Scientist: A leucine at the end of a helix, with a glutamate right beside it, marks this site on dodecin from Halobacteria. We start with an antibody Fv, numbered sequentially along each chain.

Target: MGETIKVIELVGTSTDSWEDAAQNALNDADELLENLSGIEIESQTADIEDGQIERYKTTVHVAFALQDR

Starting design: VH: EVQLLESGGGLVQPGGSLRLSCAASGFTFSSYAMSWVRQAPGKGLEWVSAIKRSGDKTYYADSVKGRFTISRDNSKNTLYLQMNSLRAEDTAVYYCVKGDFGIIGFFSDNGNSWGRGTTVTVSS VL: QSVLTQPPSVSEAPGQRVTIACSGSSSNGGLELLSWYQQLPGKAPTLLIYYGDLRASGVSDRFSGSKSGTSASLAISGLQSEDEADYYCAALDISRKQAVFGGGTKVTVL

A model of the two together, with the target as the first chain:
Amino acid sequence: MGETIKVIELVGTSTDSWEDAAQNALNDADELLENLSGIEIESQTADIEDGQIERYKTTVHVAFALQDR
Amino acid sequence: EVQLLESGGGLVQPGGSLRLSCAASGFTFSSYAMSWVRQAPGKGLEWVSAIKRSGDKTYYADSVKGRFTISRDNSKNTLYLQMNSLRAEDTAVYYCVKGDFGIIGFFSDNGNSWGRGTTVTVSS
Amino acid sequence: QSVLTQPPSVSEAPGQRVTIACSGSSSNGGLELLSWYQQLPGKAPTLLIYYGDLRASGVSDRFSGSKSGTSASLAISGLQSEDEADYYCAALDISRKQAVFGGGTKVTVL
């Protein structure tokens, strides 16, 4: 398959988990792009307030193929 | 060949309303997202709104959100922009653009096309 | 809100190479899927470059795009008088689900 694969970087956020944060980023990309084929987790961080995790942040690289025409 | 023909522009007072139409031909209209882009006199391009191929999702620039509504009728190959609560800063040429969501002119085969534009003037 | 910044104008002699910078800022990881448009005087814009560096069908290989970090550029080699136009970069803010255009660059052939 000689298609061009492009990769974009997104940061997803969630109050529930790093996995949900990653899924939220993927959902944003899937809404706007076609032919998503994979993700790679680049980092997982969190906002902390008063000793508690307030928000999870997951940076992902999302791969997609350019549409064949 | 792709053709996009905008209509519905004109002179309107501030606070008024206009509905723009864009008649499409030369491609399978229902397979493509569509956008409106505007250009104020002597100014650059400003993306206004986009709609997905089925019409199930719509997107707006912050400057028009809540005042403008994009829609499409795939059975009539027509894109619309309902503009309410118009302001002087909405004065511009409005272009109908074939393409995917948010990215005007994304396809490599020259199938991405801009119409000739229709002029909206908001003035007392 | 995401912003794309371009120089207001560039100029160069015929046959030479000109580059147009496009730099973006975003609070959420940056702007993606950068494209370039040419607007000839009195005409609607046309697509030159999409996905950062891919030429649209029928566009001369004198036009090339590149991206490095938050910066992108359009290069025009072998500059010709018919290249005099306004050039716009555009990008997609995926998290905000909005597109943005740069302010445009007027190219003058001396």

How should I read the results?

Colleague: Structures and binding outcomes alike are computed, with nothing measured.

Scientist: What happens with heavy-chain F101W and D109Q plus light-chain E32L and Y51E?

Colleague: Computed binding goes down, and no reliable pose emerges. Light-chain Y51 rests against target K6, F64 and L66, so a charged glutamate may suit that largely greasy patch poorly. Any of the four swaps could be responsible, though.

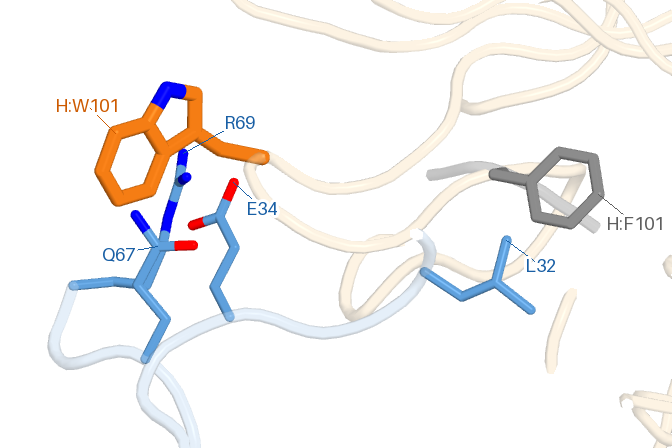
Heavy-chain F101W is overlaid on the earlier pose near target L32, E34, Q67 and R69, with the old side chain gray, the new one orange and the target blue. Only one of the repeated predictions is pictured each time, with dashes for its possible hydrogen bonds; the text follows the consensus of the predictions, so the two can differ.

Scientist: What about heavy-chain R53K and F101E, both in binding loops?

Colleague: They are expected to help, making this the best design so far. Position 53 gives up its salt bridge to target E34, while position 101 goes from grazing target L32 to grazing R69. Light-chain L92 now packs against target L32. Glutamate may suit the positive arginine nearby, but these contacts don't clearly explain the gain.

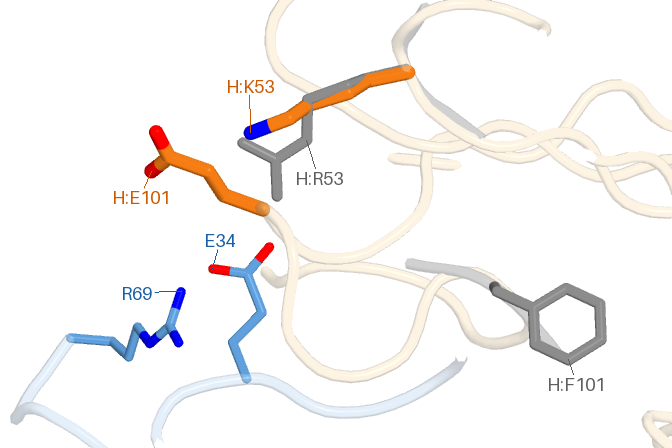
Heavy-chain F101E and R53K are shown with target E34 and R69.

Scientist: Keeping those, how do light-chain G29W and Y51M fare?

Colleague: They are predicted to impair binding severely. The glycine's backbone hydrogen-bonds to the backbone of target E9, whereas tryptophan only brushes that residue, perhaps being too bulky to approach the strand. Methionine at 51 still contacts target K6 and L66, but loses the packing on F64 and the backbone hydrogen bond to K6.

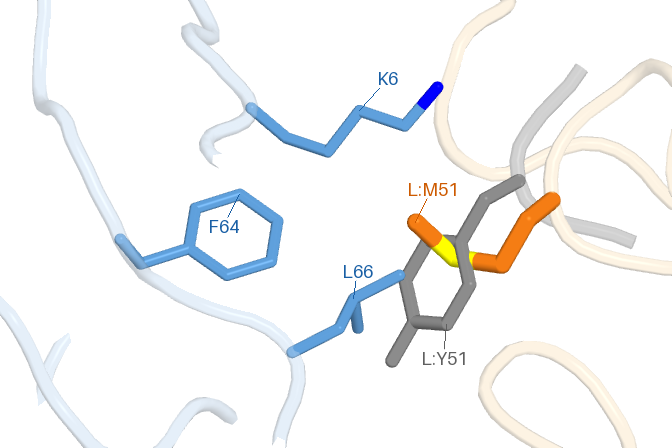
Light-chain Y51M is shown with target K6, F64 and L66.

Scientist: And heavy-chain Y59N with light-chain L92M?

Colleague: Computed binding goes down sharply. The tyrosine hydrogen-bonds to target E31 and lies against E31 and L32. The shorter asparagine keeps L32 but bonds to E31's backbone, and the methionine moves from target L32 to L33. The pose shifts, drawing heavy-chain K52 to target D30 and breaking the light chain's hydrogen bond and salt bridge to target K6.

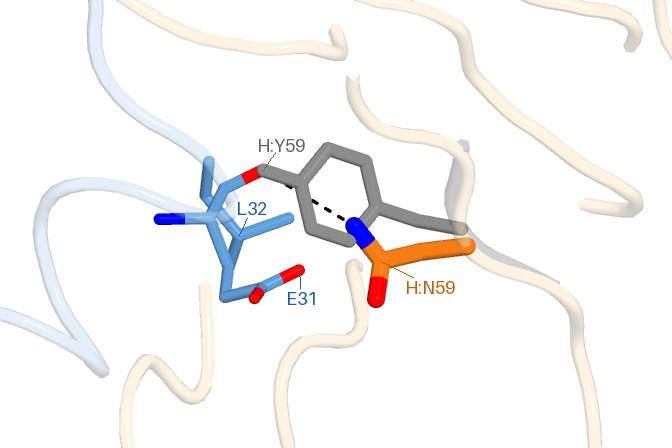
Heavy-chain Y59N is shown with target E31 and L32.

Scientist: What do G102S and I103V do in the third heavy-chain loop?

Colleague: They are predicted to be harmless, with no real gain, so neither is kept. Both positions only skim the target beforehand. Serine adds a hydrogen bond to target E34 and valine settles against target L33, yet these contacts leave the outcome about the same.

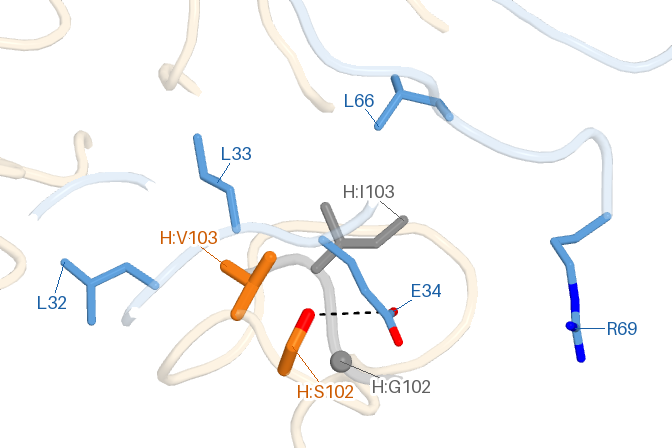
Heavy-chain I103V and G102S are shown with target L32, L33, E34, L66 and R69.

Scientist: Suppose the swaps are heavy-chain Y59L and D100I.

Colleague: That is expected to hurt badly. Position 100 makes no lasting contact either way. Leucine at 59 keeps the packing on target L32, but has no hydroxyl to offer E31. Again heavy-chain K52 moves to target D30 and the light chain's bonds to target K6 break, suggesting that the tyrosine helps position the whole Fv.

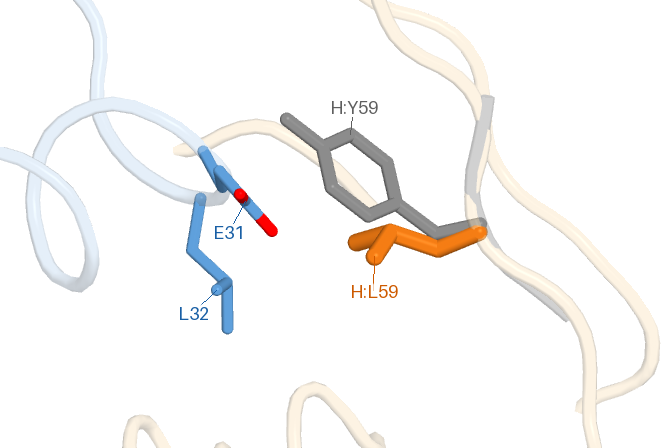
Heavy-chain Y59L is shown with target E31 and L32.

Scientist: What about heavy-chain I103H with light-chain S27W, E32I and K97Y?

Colleague: This candidate is predicted to be very harmful. Light-chain K97 forms salt bridges with target D28 and E31. Tyrosine preserves the packing there and hydrogen-bonds to D28, but lacks the charge, a plausible cost. The isoleucine loosens contact with target I8, the histidine packs against target L33 and F64, and the tryptophan finds no steady partner.

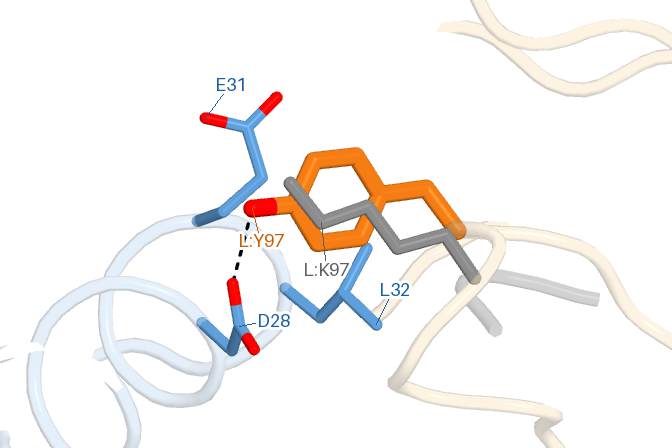
Light-chain K97Y is shown with target D28, E31 and L32.

Scientist: And S95L with K97W, in the third light-chain loop?

Colleague: Computed binding goes down steeply, leaving no trustworthy pose. The serine only grazes target D28, so I suspect the lost lysine, although two bulkier side chains could also crowd the helix.

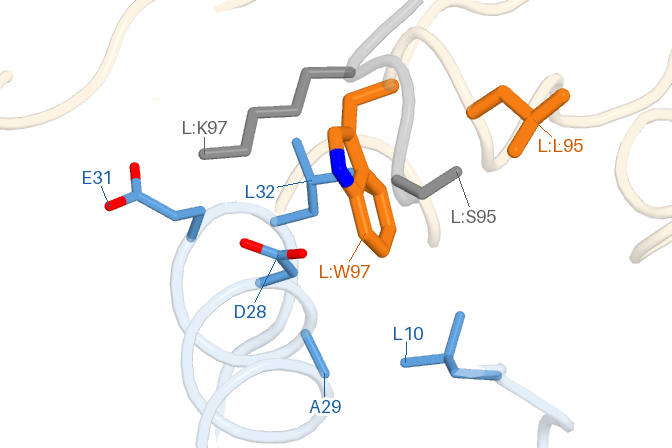
Light-chain K97W and S95L are shown with target L10, D28, A29, E31 and L32.

Scientist: How do light-chain L92V and K97P compare?

Colleague: They are also predicted to impair binding greatly, and the pose is uncertain. Both original residues pack against target L32. Valine has less reach, while proline removes the charge and constrains the backbone. Every candidate lacking this lysine fares badly, though each carries other swaps.

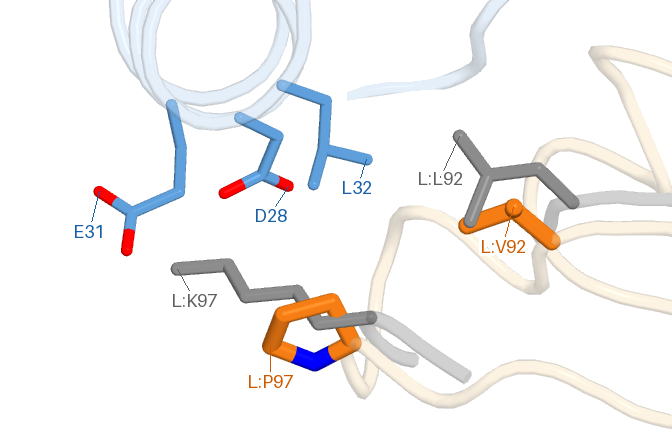
Light-chain K97P and L92V are shown with target D28, E31 and L32.

Scientist: What comes of heavy-chain I103W with light-chain N28K?

Colleague: The pair is expected to hurt. Tryptophan gains packing and a backbone hydrogen bond with target L32, but light-chain L92 loses its contact there. The asparagine packs against target L10 and hydrogen-bonds to the backbone of V11, and lysine does neither. Losing that hold on the strand may outweigh the tryptophan's contacts.

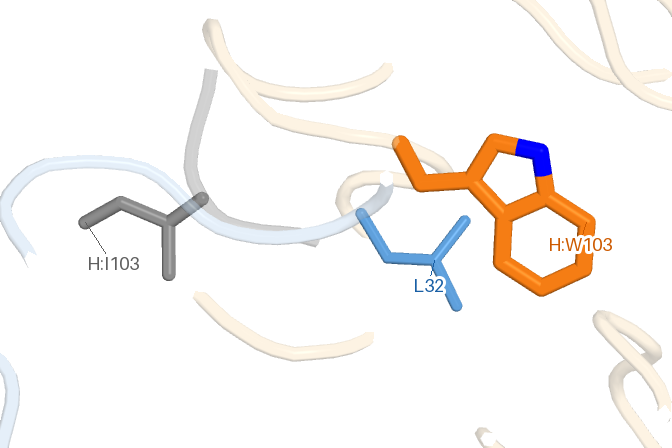
Heavy-chain I103W is shown with target L32.

Scientist: And heavy-chain I103V with light-chain G29I?

Colleague: Computed binding goes down a long way, with no dependable pose. The valine was tolerated alongside heavy-chain G102S, so suspicion falls on the isoleucine. Like tryptophan, it may be too large where glycine brings the backbone up to target E9.

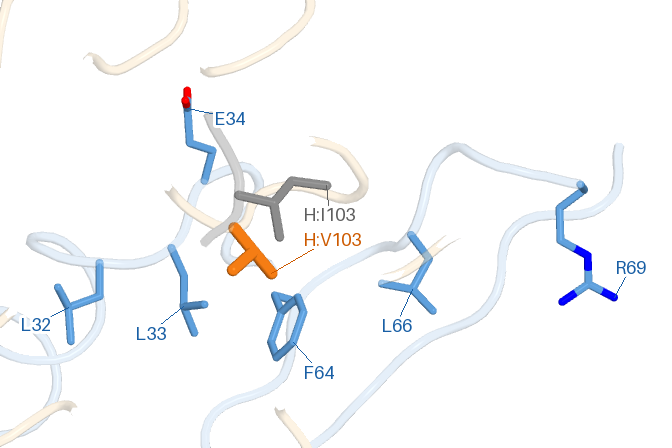
Heavy-chain I103V is shown with target L32, L33, E34, F64, L66 and R69.

Scientist: What about heavy-chain K52R and D100G plus light-chain E32D and L54V?

Colleague: Computed binding stays about level, so these aren't carried forward. Arginine preserves the hydrogen bond to target E31's backbone, and position 100 remains out of contact. Aspartate keeps target I8 and adds a bond to E9's backbone, while valine sits closer against target L66. Heavy-chain K57 gains a salt bridge to target E31, but light-chain Y51 loses its bond to target K6, so the changes may cancel.

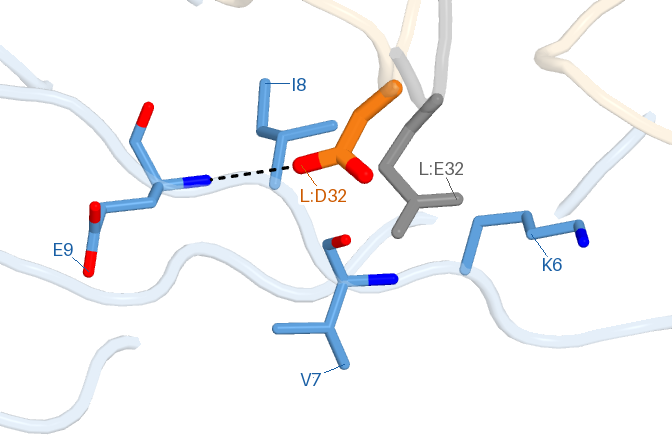
Light-chain E32D is shown with target K6, V7, I8 and E9.

Scientist: How does heavy-chain I103Q with light-chain I94F do?

Colleague: It is predicted to improve binding and becomes the best design so far. Light-chain I94 lies between helix and strand, against target L10, D28, A29, L32 and L33. Phenylalanine keeps these and reaches I8, plausibly filling the hydrophobic groove better. Glutamine goes from skimming the target leucines to bonding with E34's backbone, so either swap may contribute. The gain comes despite light-chain Y51 leaving target F64 and light-chain L92 leaving target L32.

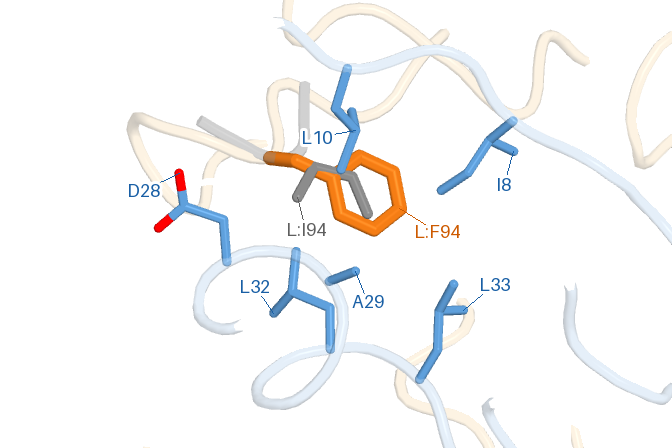
Light-chain I94F is shown with target I8, L10, D28, A29, L32 and L33.

Scientist: From there, what about heavy-chain Y59T with light-chain G30D?

Colleague: That is predicted to be strongly harmful. Threonine loses the hydrogen bond to target E31 and scarcely reaches E31 or L32, while aspartate loses the glycine's faint contact with target L10. Heavy-chain K52 slips toward target D30, as in the other candidates lacking this tyrosine.

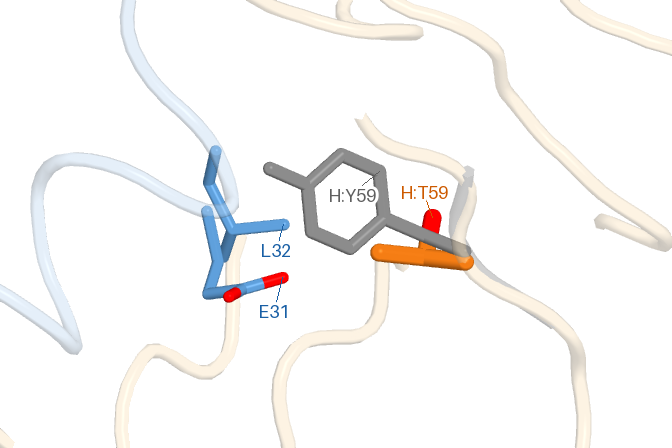
Heavy-chain Y59T is shown with target E31 and L32.

Scientist: And heavy-chain G102S and Q103I with light-chain G30N and S95A?

Colleague: These are expected to help, and all are kept. Asparagine packs against target L10 and V11 and hydrogen-bonds to V11's backbone, which its amide suits. The restored isoleucine gives up the bond to target E34's backbone and packs against L33, while serine 102 now bonds to that backbone through its own. Alanine, like the serine it replaces, just brushes target D28. No swap can be credited alone.

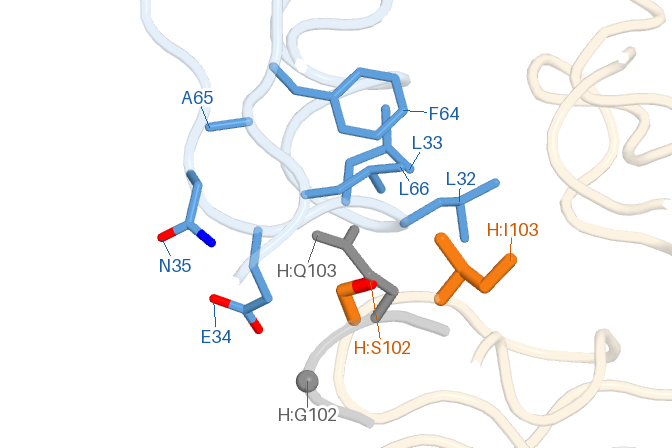
Heavy-chain Q103I and G102S are shown with target L32, L33, E34, N35, F64, A65 and L66.

Scientist: Which design is best overall?

Colleague: That one, with a confidently modelled interface and far better predicted binding than the start. It carries heavy-chain R53K, F101E and G102S, and light-chain G30N, I94F and S95A.

Final design: VH: EVQLLESGGGLVQPGGSLRLSCAASGFTFSSYAMSWVRQAPGKGLEWVSAIKKSGDKTYYADSVKGRFTISRDNSKNTLYLQMNSLRAEDTAVYYCVKGDESIIGFFSDNGNSWGRGTTVTVSS VL: QSVLTQPPSVSEAPGQRVTIACSGSSSNGNLELLSWYQQLPGKAPTLLIYYGDLRASGVSDRFSGSKSGTSASLAISGLQSEDEADYYCAALDFARKQAVFGGGTKVTVL

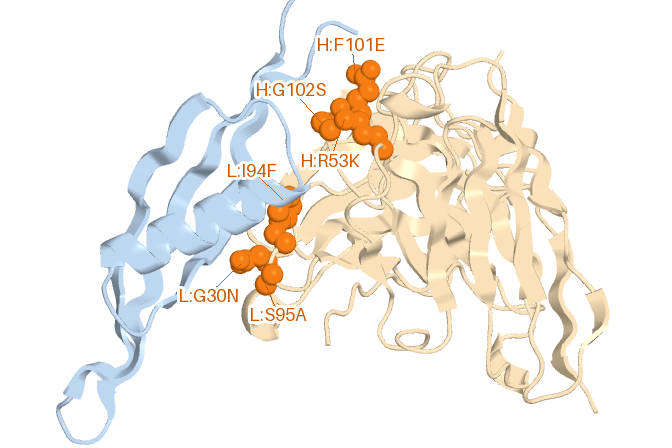
The whole final complex is shown with the target pale blue, the binder pale orange and side chains that differ from the start as orange spheres.

Scientist: So what does this target want from a binder?

Colleague: Since the swaps come in groups, single-position lessons are inferences. The predictions favor hydrophobic cover over target I8, L10, L32 and L33, with phenylalanine at light-chain 94. At the acidic helix, they favor lysine at light-chain 97 for target D28 and tyrosine at heavy-chain 59 for target E31.

Along the strand, they favor light-chain glycine 29 and asparagines 28 and 30, with light-chain Y51 and D53 holding target K6. Heavy-chain 102 and 103 appear more flexible in what they accept, with serine and isoleucine meeting target E34 and L33. The predictions argue against bulk at light-chain 29, losing the charge at light-chain 97, and replacing the tyrosines at light-chain 51 or heavy-chain 59.